# A nanobody against a bacterial nucleotidyl transferase domain

The target is a bacterial polymerase nucleotidyl transferase domain-containing protein.

Target sequence: MMTNQAITQQIVDYFKTQPVVKVWIFGSYARGEENAQSDVDLLIQFDHSTPIGLFSFVRMHRELEERLGRKVDLVEEGTLRPAAAAAAAKDLKIIYERGA

Starting nanobody, numbered sequentially along the chain: EVQLVESGGGVVQPGRSLRLSCAASGFPFRYYNMHWVRQAPGKGLEWIGNIYSDGTANYNPSLKSLVTISRDDSTNTLYLQMNSLRAEDTAIYYCARYGHSISRYYDNGGAEHSWGKGTLVTVSS

Computed backbone of the complex, before any changes:
């Protein structure tokens, strides 16, 4: 089982190759409360230099799960229902930003 | 109830500028990725751009030099500034709340999609 730091580095390495400009982690991993069954919860912003279609998004999600060996919740910033958005906002941590 | 109401459309001469507004209500606007999309007569939907909650805006490359998207979270209003309007910019302009999501716990996107009824812009000499 990968450590939180190892999982974070794998996420960063993956998104460096993608049309993504910013990634946050939230949920149990952001709070340091994760266990072996915990999902990895990610919030992202795209660069939109090219259209982001359903196929591209599904591929990204599958590749992340394969790389991490964990279930991944992958969410574009600004898509969650209000209650979920408010909950996520409490523990968001930026883990990747292009050009930073 | 989520509501998105576009305004500011009308008939304008080529070369002029126009600012469209989208009044949002029924949701905490400041947290949402917002989009402008347009549909010219007899054409499909064309994405104009988006603006994320932190103010980062992205644009359709073919329109980038002609448009600016901004938001005012204190008034829950989304704006589209269009410059140097051309006849091909004649369209119904929509603001929208949508994005991508795959999540076991946070819904797969569909429930968070909302569109306004649009505002017509006619560019005519």
């Amino acid at each position: 089982m990968m450590t939180n730091q190892a999982i974070t580095q794998q996420i960063v390495d993956y998104f460096k190759t993608q049309p993504v400009v910013k990634v946050w982690i939230f949920g149990s991993y952001a709070r340091g409360e994760e266990n072996a069954q915990s999902d990895v919860d990610l919030l992202i912003q795209f660069d939109h230099s090219t259209p982001i279609g359903l196929f591209s998004f599904v591929r990204m999600h599958r590749e992340l799960e394969e790389r991490l060996g964990r279930k991944v919740d992958l969410v574009e910033e600004g898509t969650l229902r209000p209650a979920a958005a408010a909950a996520a906002a409490k523990d968001l941590k930026i883990i990747y930003e292009r050009g930073a | 109830e989520v509501q998105l109401v576009e305004s500011g459309g009308g008939v304008v001469q080529p070369g002029r500028s126009l600012r469209l507004s989208c009044a949002a209500s029924g949701f905490p606007f400041r947290y949402y990725n917002m989009h402008w999309v347009r549909q010219a007569p007899g054409k499909g939907l064309e994405w104009i751009g988006n603006i994320y909650s932190d103010g980062t805006a992205n644009y359709n490359p073919s329109l980038k030099s002609l448009v600016t998207i901004s938001r005012d979270d204190s008034t829950n209003t989304l704006y589209l500034q269009m410059n140097s309007l051309r006849a091909e910019d004649t369209a119904i302009y929509y603001c929208a709340r949508y994005g991508h999501s795959i999540s076991r716990y946070y819904d797969n996107g569909g429930a968070e999609h909302s569109w306004g009824k649009g505002t017509l812009v006619t560019v005519s000499s």

Nothing here is measured; every structure and every effect on binding is a prediction.

## CDR1 and CDR3 side chains

Carrying Pro28Thr/Arg104Lys, the binder is predicted to bind better than the starting design. In CDR1, Pro28 rests against target Pro82, whereas threonine only grazes it; binder Tyr31 now packs there, and Tyr32 loses its hydrogen bond to the backbone of target Leu80. In CDR3, lysine keeps the backbone hydrogen bond to target Asp73 but gives up arginine's salt bridge with Asp39. This variant alone cannot separate the two mutations, and both enter the parent sequence.

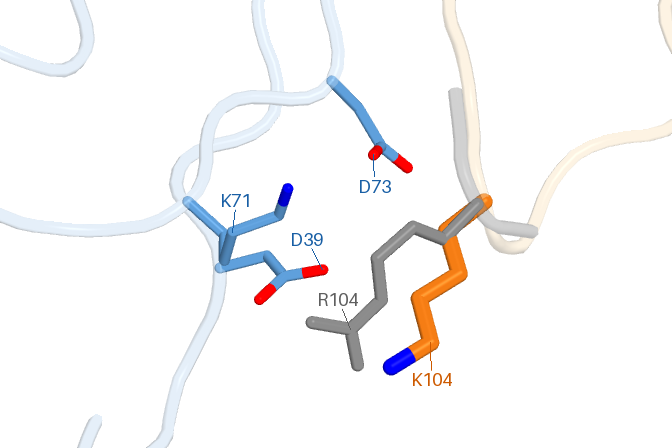
Arg104Lys near target Asp39, Lys71 and Asp73, with the old side chain gray, the new one orange and target residues blue. The close-ups each come from a single predicted structure, whose polar contacts are dashed; some don't hold up in repeat predictions, and the text doesn't count them.

## CDR2 and the surface around target His48

Against the parent sequence, Asn50Arg is predicted to be far worse. Asn50 only brushes target His48, and with arginine the binder has no reliable placement. A long, charged side chain may simply not fit there.

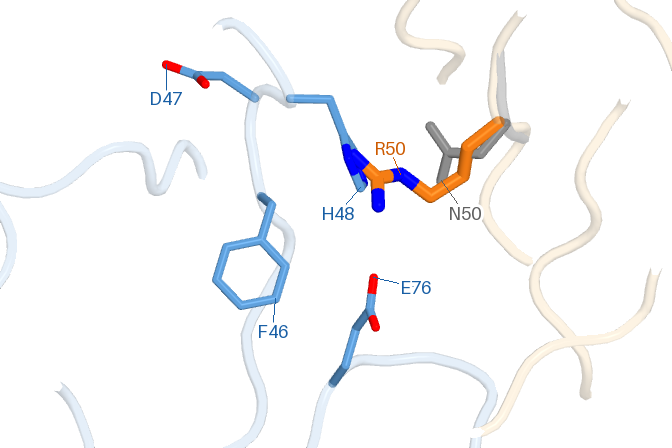
Asn50Arg laid onto the parent's pose, near target Phe46, Asp47, His48 and Glu76.

For Asp54Thr, the computed verdict is much weaker binding. Asp54 forms a salt bridge with target Lys22 and a hydrogen bond to Gln45. Threonine removes the charge and adds a branch near the backbone, either of which could explain why no convincing complex emerges.

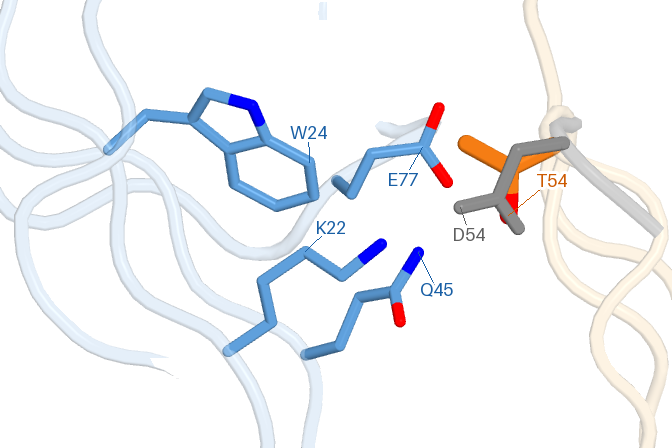
Asp54Thr laid onto the parent's pose, near target Lys22, Trp24 and Gln45.

The Tyr52Ser/Gly99Tyr interface is expected to bind far worse, and its geometry is uncertain. Tyr52 lies against target Gln45, Glu76 and Glu77 and hydrogen-bonds to His48, Glu76 and the Phe46 backbone, a span serine cannot cover. Meanwhile, a ring arrives in CDR3 where Gly99 skims target Glu76 and Thr79. Either change could be responsible.

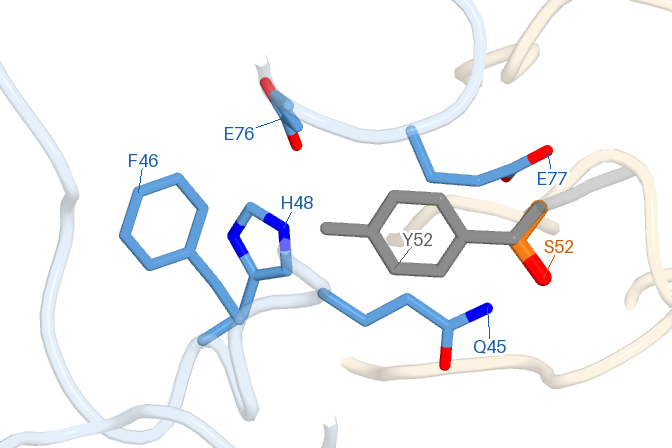
Tyr52Ser laid onto the parent's pose, among target Gln45, Phe46, His48, Glu76 and Glu77.

With Asn50Asp, predicted binding is severely impaired. The light contact with target His48 gives way to an unresolved binding mode. Aspartate is about the size of asparagine, so bulk cannot explain both substitutions here; perhaps the position tolerates neither charge.

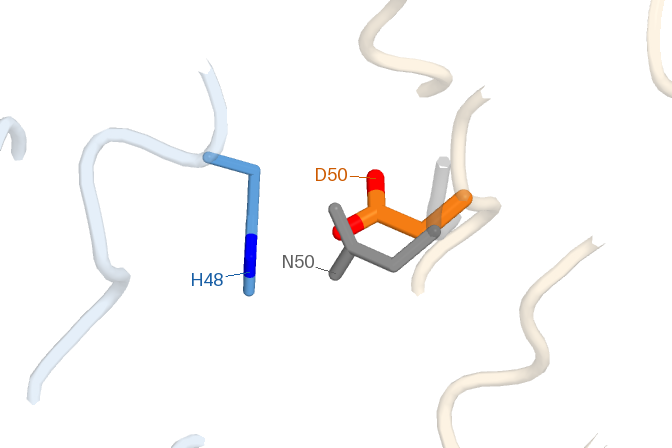
Asn50Asp beside target His48.

Compared with the parent sequence, Tyr31Phe/Asn50Asp also computes as far worse. Phenylalanine keeps the ring that Tyr31 lays against target Pro82 and Ala85, but the binder again cannot be placed with confidence. Asn50Asp is damaging enough alone, so we learn little about the tyrosine hydroxyl. None of these CDR2 variants is carried forward.

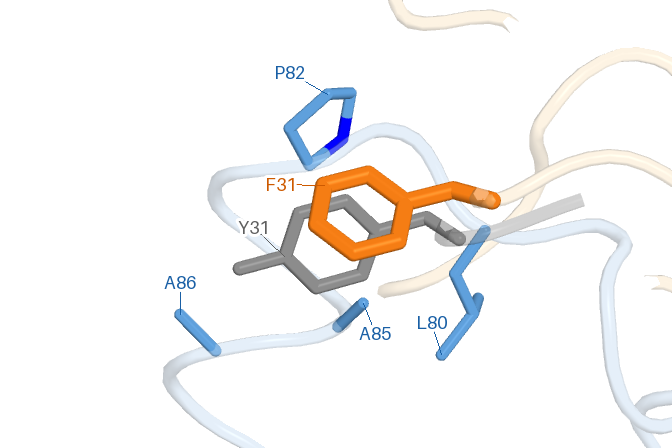
Tyr31Phe near target Leu80, Pro82, Ala85 and Ala86.

## The patches at target Phe57 and Pro82

For His100Val, the prediction is weaker binding. In CDR3, His100 packs against target Ile52 and Phe57, and its side chain hydrogen-bonds to the Ile52 backbone and to Glu76. Valine keeps the main-chain bonds to target Glu76 and touches Phe46 and Phe57, but loses Ile52 and the side-chain hydrogen bonds. A small hydrophobic group is apparently not enough, and histidine stays.

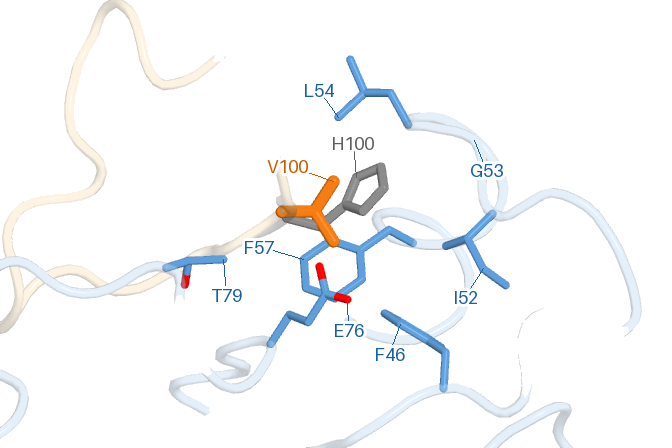
His100Val among target Phe46, Ile52, Phe57 and Glu76.

The Thr28Pro variant is modelled as binding worse. Thr28 hardly reaches target Pro82, so direct contact does not explain why restoring proline leaves the pose uncertain; proline may restrict the loop. The reversion does show that threonine is preferred when Lys104 is present, and it is retained.

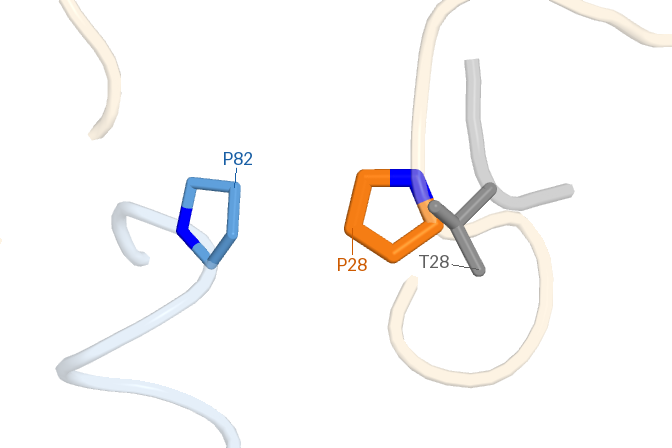
Thr28Pro beside target Pro82.

Carrying His100Lys/Ser103Arg, the binder suffers a large predicted loss. The mutations remove the ring against target Ile52 and Phe57 and the serine hydroxyl bonded to target Asp73. Long cationic side chains may be hard to accommodate, but with no dependable structure and both changed together, I cannot apportion the blame.

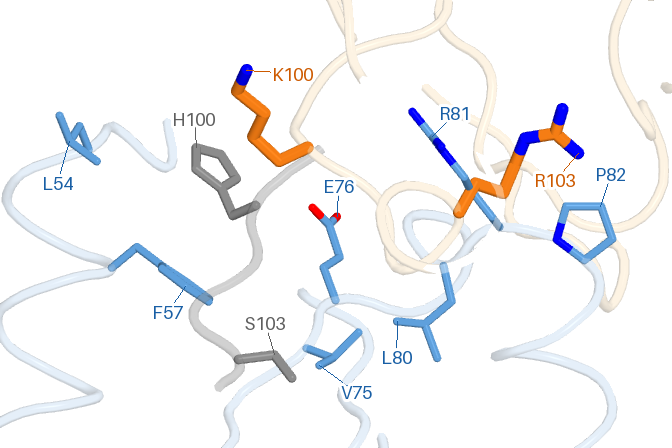
His100Lys/Ser103Arg laid onto the parent's pose, near target Phe57, Val75, Glu76 and Leu80.

Relative to the parent sequence, His100Tyr is predicted to be better. Tyrosine preserves the hydrogen bond to the target's Ile52 backbone and the main-chain bonds to Glu76, while extending the packing from Ile52 and Phe57 to Gly53 and Leu54. The side-chain bond to target Glu76 goes, as does binder Asn58's contact with target Asp47. Fuller coverage of this hydrophobic patch probably outweighs those losses, and Tyr100 joins the parent sequence.

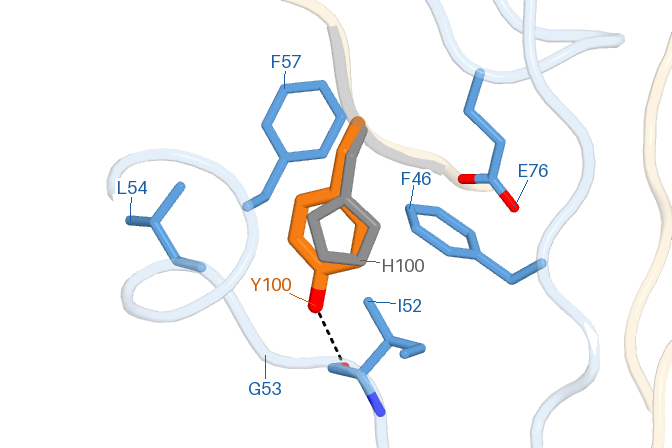
His100Tyr among target Ile52, Gly53, Leu54, Phe57 and Glu76.

For Tyr31His, the computed result is poorer binding. Tyrosine covers target Pro82 and Ala85, whereas histidine reaches only Pro82, which binder Tyr32 no longer contacts. The smaller, more polar ring seems less suited to this nonpolar stretch of helix.

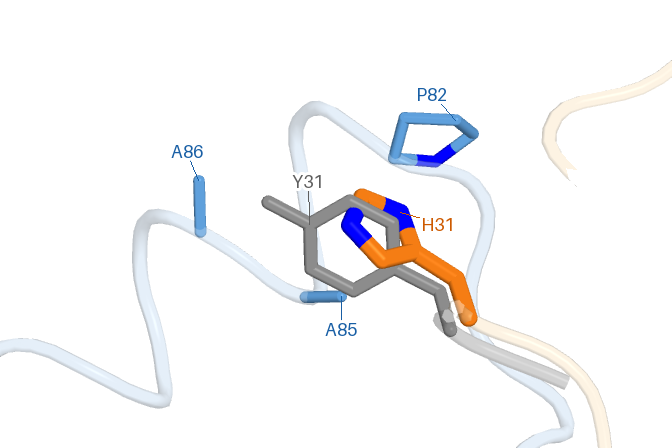
Tyr31His near target Pro82, Ala85 and Ala86.

The Tyr32Gln interface is expected to be much weaker. In the parent sequence Tyr32 leans on target Pro82, and with glutamine no trustworthy arrangement appears. Aromatic rings stack well on proline, which a flexible amide probably cannot match. Both CDR1 tyrosines stay.

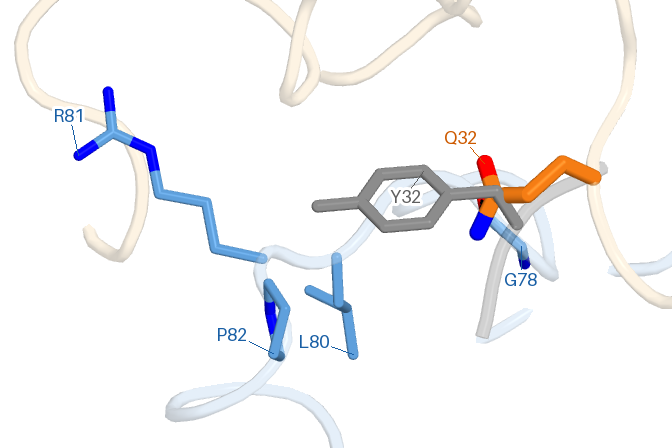
Tyr32Gln near target Gly78, Leu80, Arg81 and Pro82.

## Along the target from Asp73 to Glu77

With Tyr98Ile/Lys104Arg, the binder's predicted affinity falls. Lys104 sits near the like charge of target Lys71; arginine packs against that residue, regains the Asp39 salt bridge and keeps the backbone bond to Asp73. Binder Tyr98 has no persistent target contact, and isoleucine just brushes target Glu76. Elsewhere, Ser101 gains contact with target Val75 while Tyr32 leaves target Pro82. These contacts do not clearly explain the loss, though Tyr98 might support the loops internally. Neither mutation is kept.

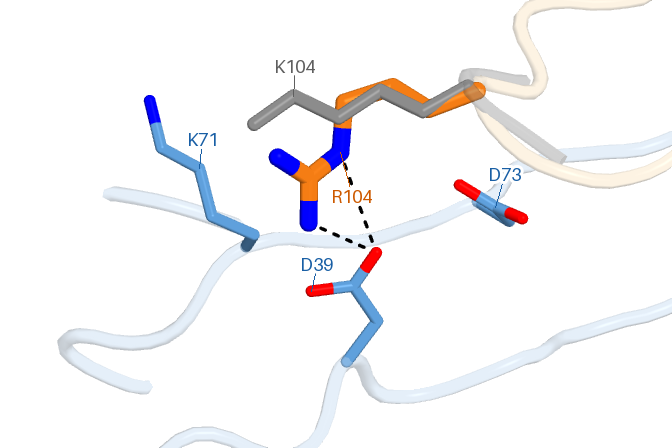
Lys104Arg near target Asp39, Lys71 and Asp73.

Set against the parent sequence, Ser53Asp computes as far worse. This CDR2 serine hydrogen-bonds to target Glu77 through both backbone and hydroxyl. Aspartate would put one carboxylate against another, a likely reason that no settled pose is found.

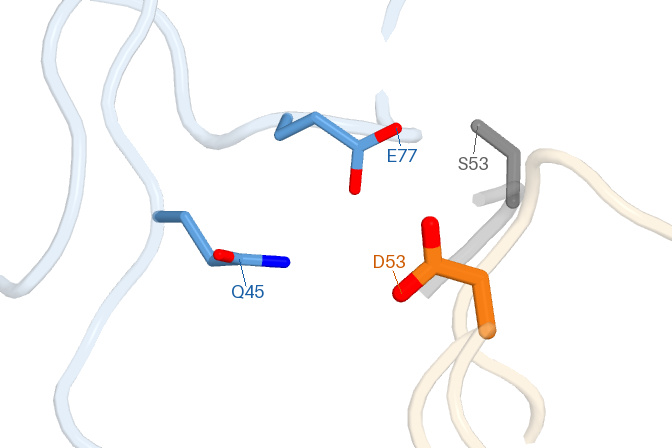
Ser53Asp beside target Gln45 and Glu77.

For Ser103Ile, the prediction is a large drop in binding. Isoleucine still touches target Asp73 and adds Val75, but cannot make serine's hydrogen bond to Asp73. The effects spread: binder Tyr106 leaves target Phe26 and Leu80, Tyr31 trades target Pro82 for Ala86, and Ser101 meets target Val75. The added bulk seems to disturb the surrounding fit.

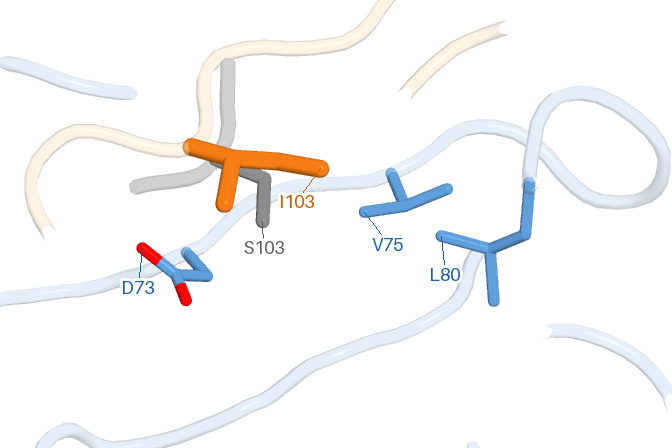
Ser103Ile near target Asp73, Val75 and Leu80.

The Gly99Leu variant is modelled as binding far worse. Glycine lies just within reach of target Glu76 and Thr79, and leucine leaves the complex poorly defined. There is probably no room for a large side chain, which would also fit the earlier variant containing Gly99Tyr.

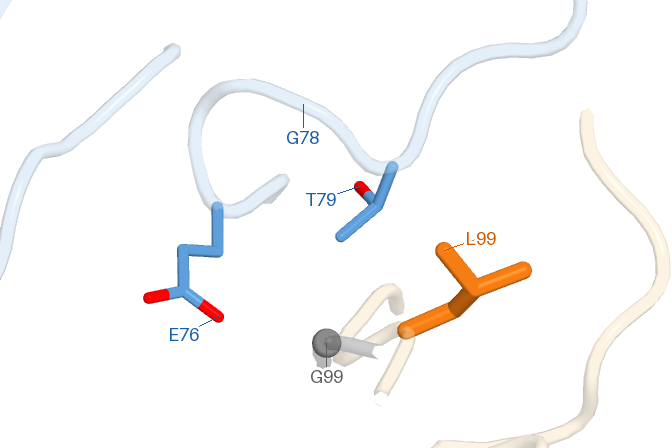
Gly99Leu near target Glu76, Gly78 and Thr79.

Carrying Ser53Thr, the binder improves in predicted binding. Threonine keeps serine's backbone and hydroxyl bonds to target Glu77 and also packs against it. Unlike aspartate, it preserves a side-chain donor for the carboxylate, and its methyl group plausibly supplies the gain. Thr53 enters the parent sequence.

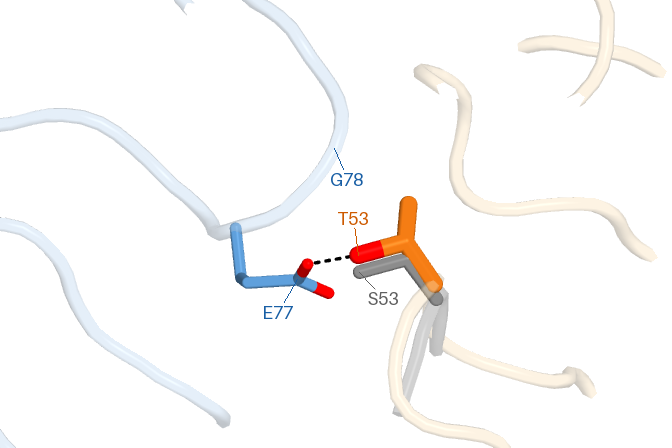
Ser53Thr beside target Glu77 and Gly78.

## The C-terminal side of CDR3

Compared with the parent sequence, Asn108Gly/His113Glu is predicted to bind better. Neither position holds a steady target contact before or after. Binder Tyr105 actually loses target Asp39, and Asp107 loses its packing and salt bridge with target Arg81, so the contacts do not explain the gain. Loop conformation or overall charge may matter, and the mutations are carried forward together.

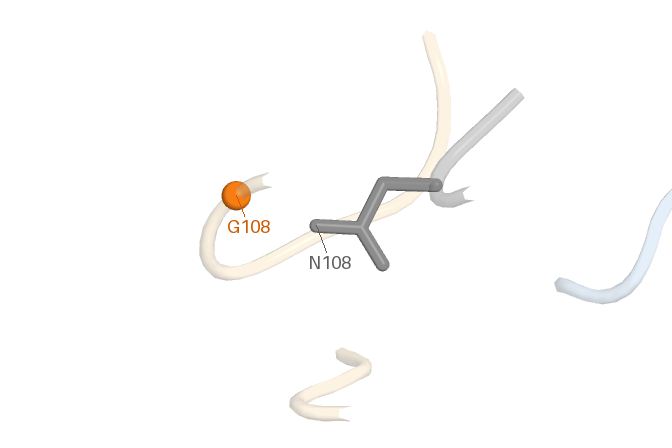
Asn108Gly, with the previous binder laid onto the new pose and no target residue near enough to draw.

For Gly110Leu, the computed verdict is stronger binding. Glycine has no lasting target contact, and leucine only grazes target Leu54. However, binder Tyr105 now settles against target Leu80 and Ala84, and Tyr106 hydrogen-bonds to the backbone of target Thr79, while Ser103 loses its bond to target Asp73. The benefit is probably indirect, through a reshaped loop, and Leu110 is kept.

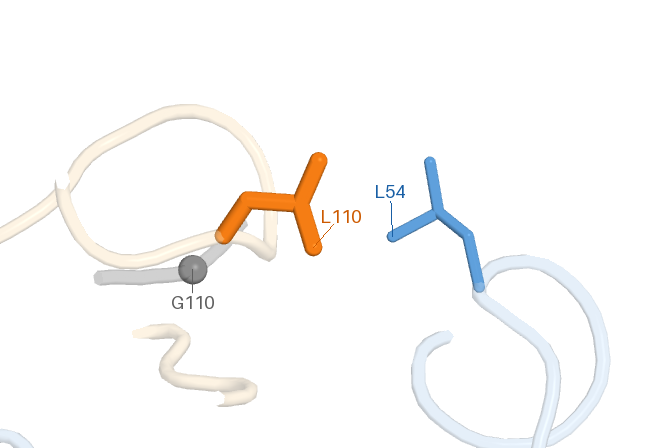
Gly110Leu beside target Leu54.

## The whole interface

The best design carries Pro28Thr/Ser53Thr/His100Tyr/Arg104Lys/Asn108Gly/Gly110Leu/His113Glu. It is predicted to bind far better than the start, with a confidently modelled interface.

Final sequence: EVQLVESGGGVVQPGRSLRLSCAASGFTFRYYNMHWVRQAPGKGLEWIGNIYTDGTANYNPSLKSLVTISRDDSTNTLYLQMNSLRAEDTAIYYCARYGYSISKYYDGGLAEESWGKGTLVTVSS

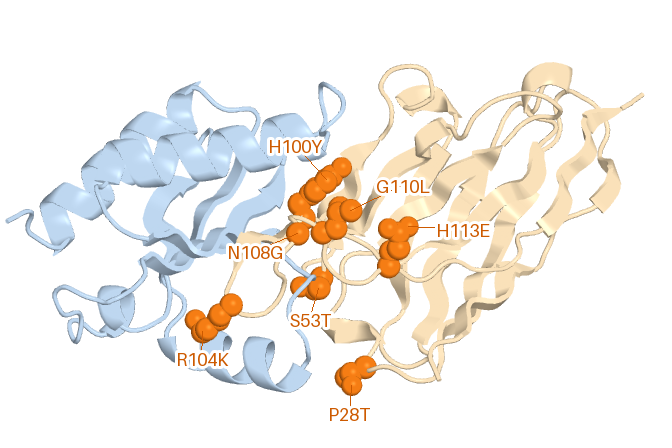
The final complex, with the target pale blue, the binder pale orange and side chains that differ from the start as orange spheres.

The predictions favor a CDR3 that pairs its backbone with target Leu74 and Glu76 while covering the hydrophobic patch around Phe57. Binder Tyr100 and Ile102 do both jobs, with tyrosine preferred over histidine or valine at 100. Nearby, positions 99 and 103 do best staying small. In the final model, binder Lys104 forms salt bridges with target Asp41 and Asp73, and binder Glu112 with target Arg81, while Leu110 appears to help seat the loop's Tyr105 and Tyr106.

In CDR2, the favored arrangement has a neutral Asn50, the broadly connected ring of Tyr52, a threonine at 53 donating to target Glu77, and aspartate at 54. In CDR1, it has threonine rather than proline at 28 and tyrosines at 31 and 32 near target Pro82. The predictions argue against charge at binder position 50, an acid at 53, bulk at 99 or 103, and smaller polar replacements for the CDR1 tyrosines. They also caution against judging a variant by its salt bridges alone, since some improved variants give one up.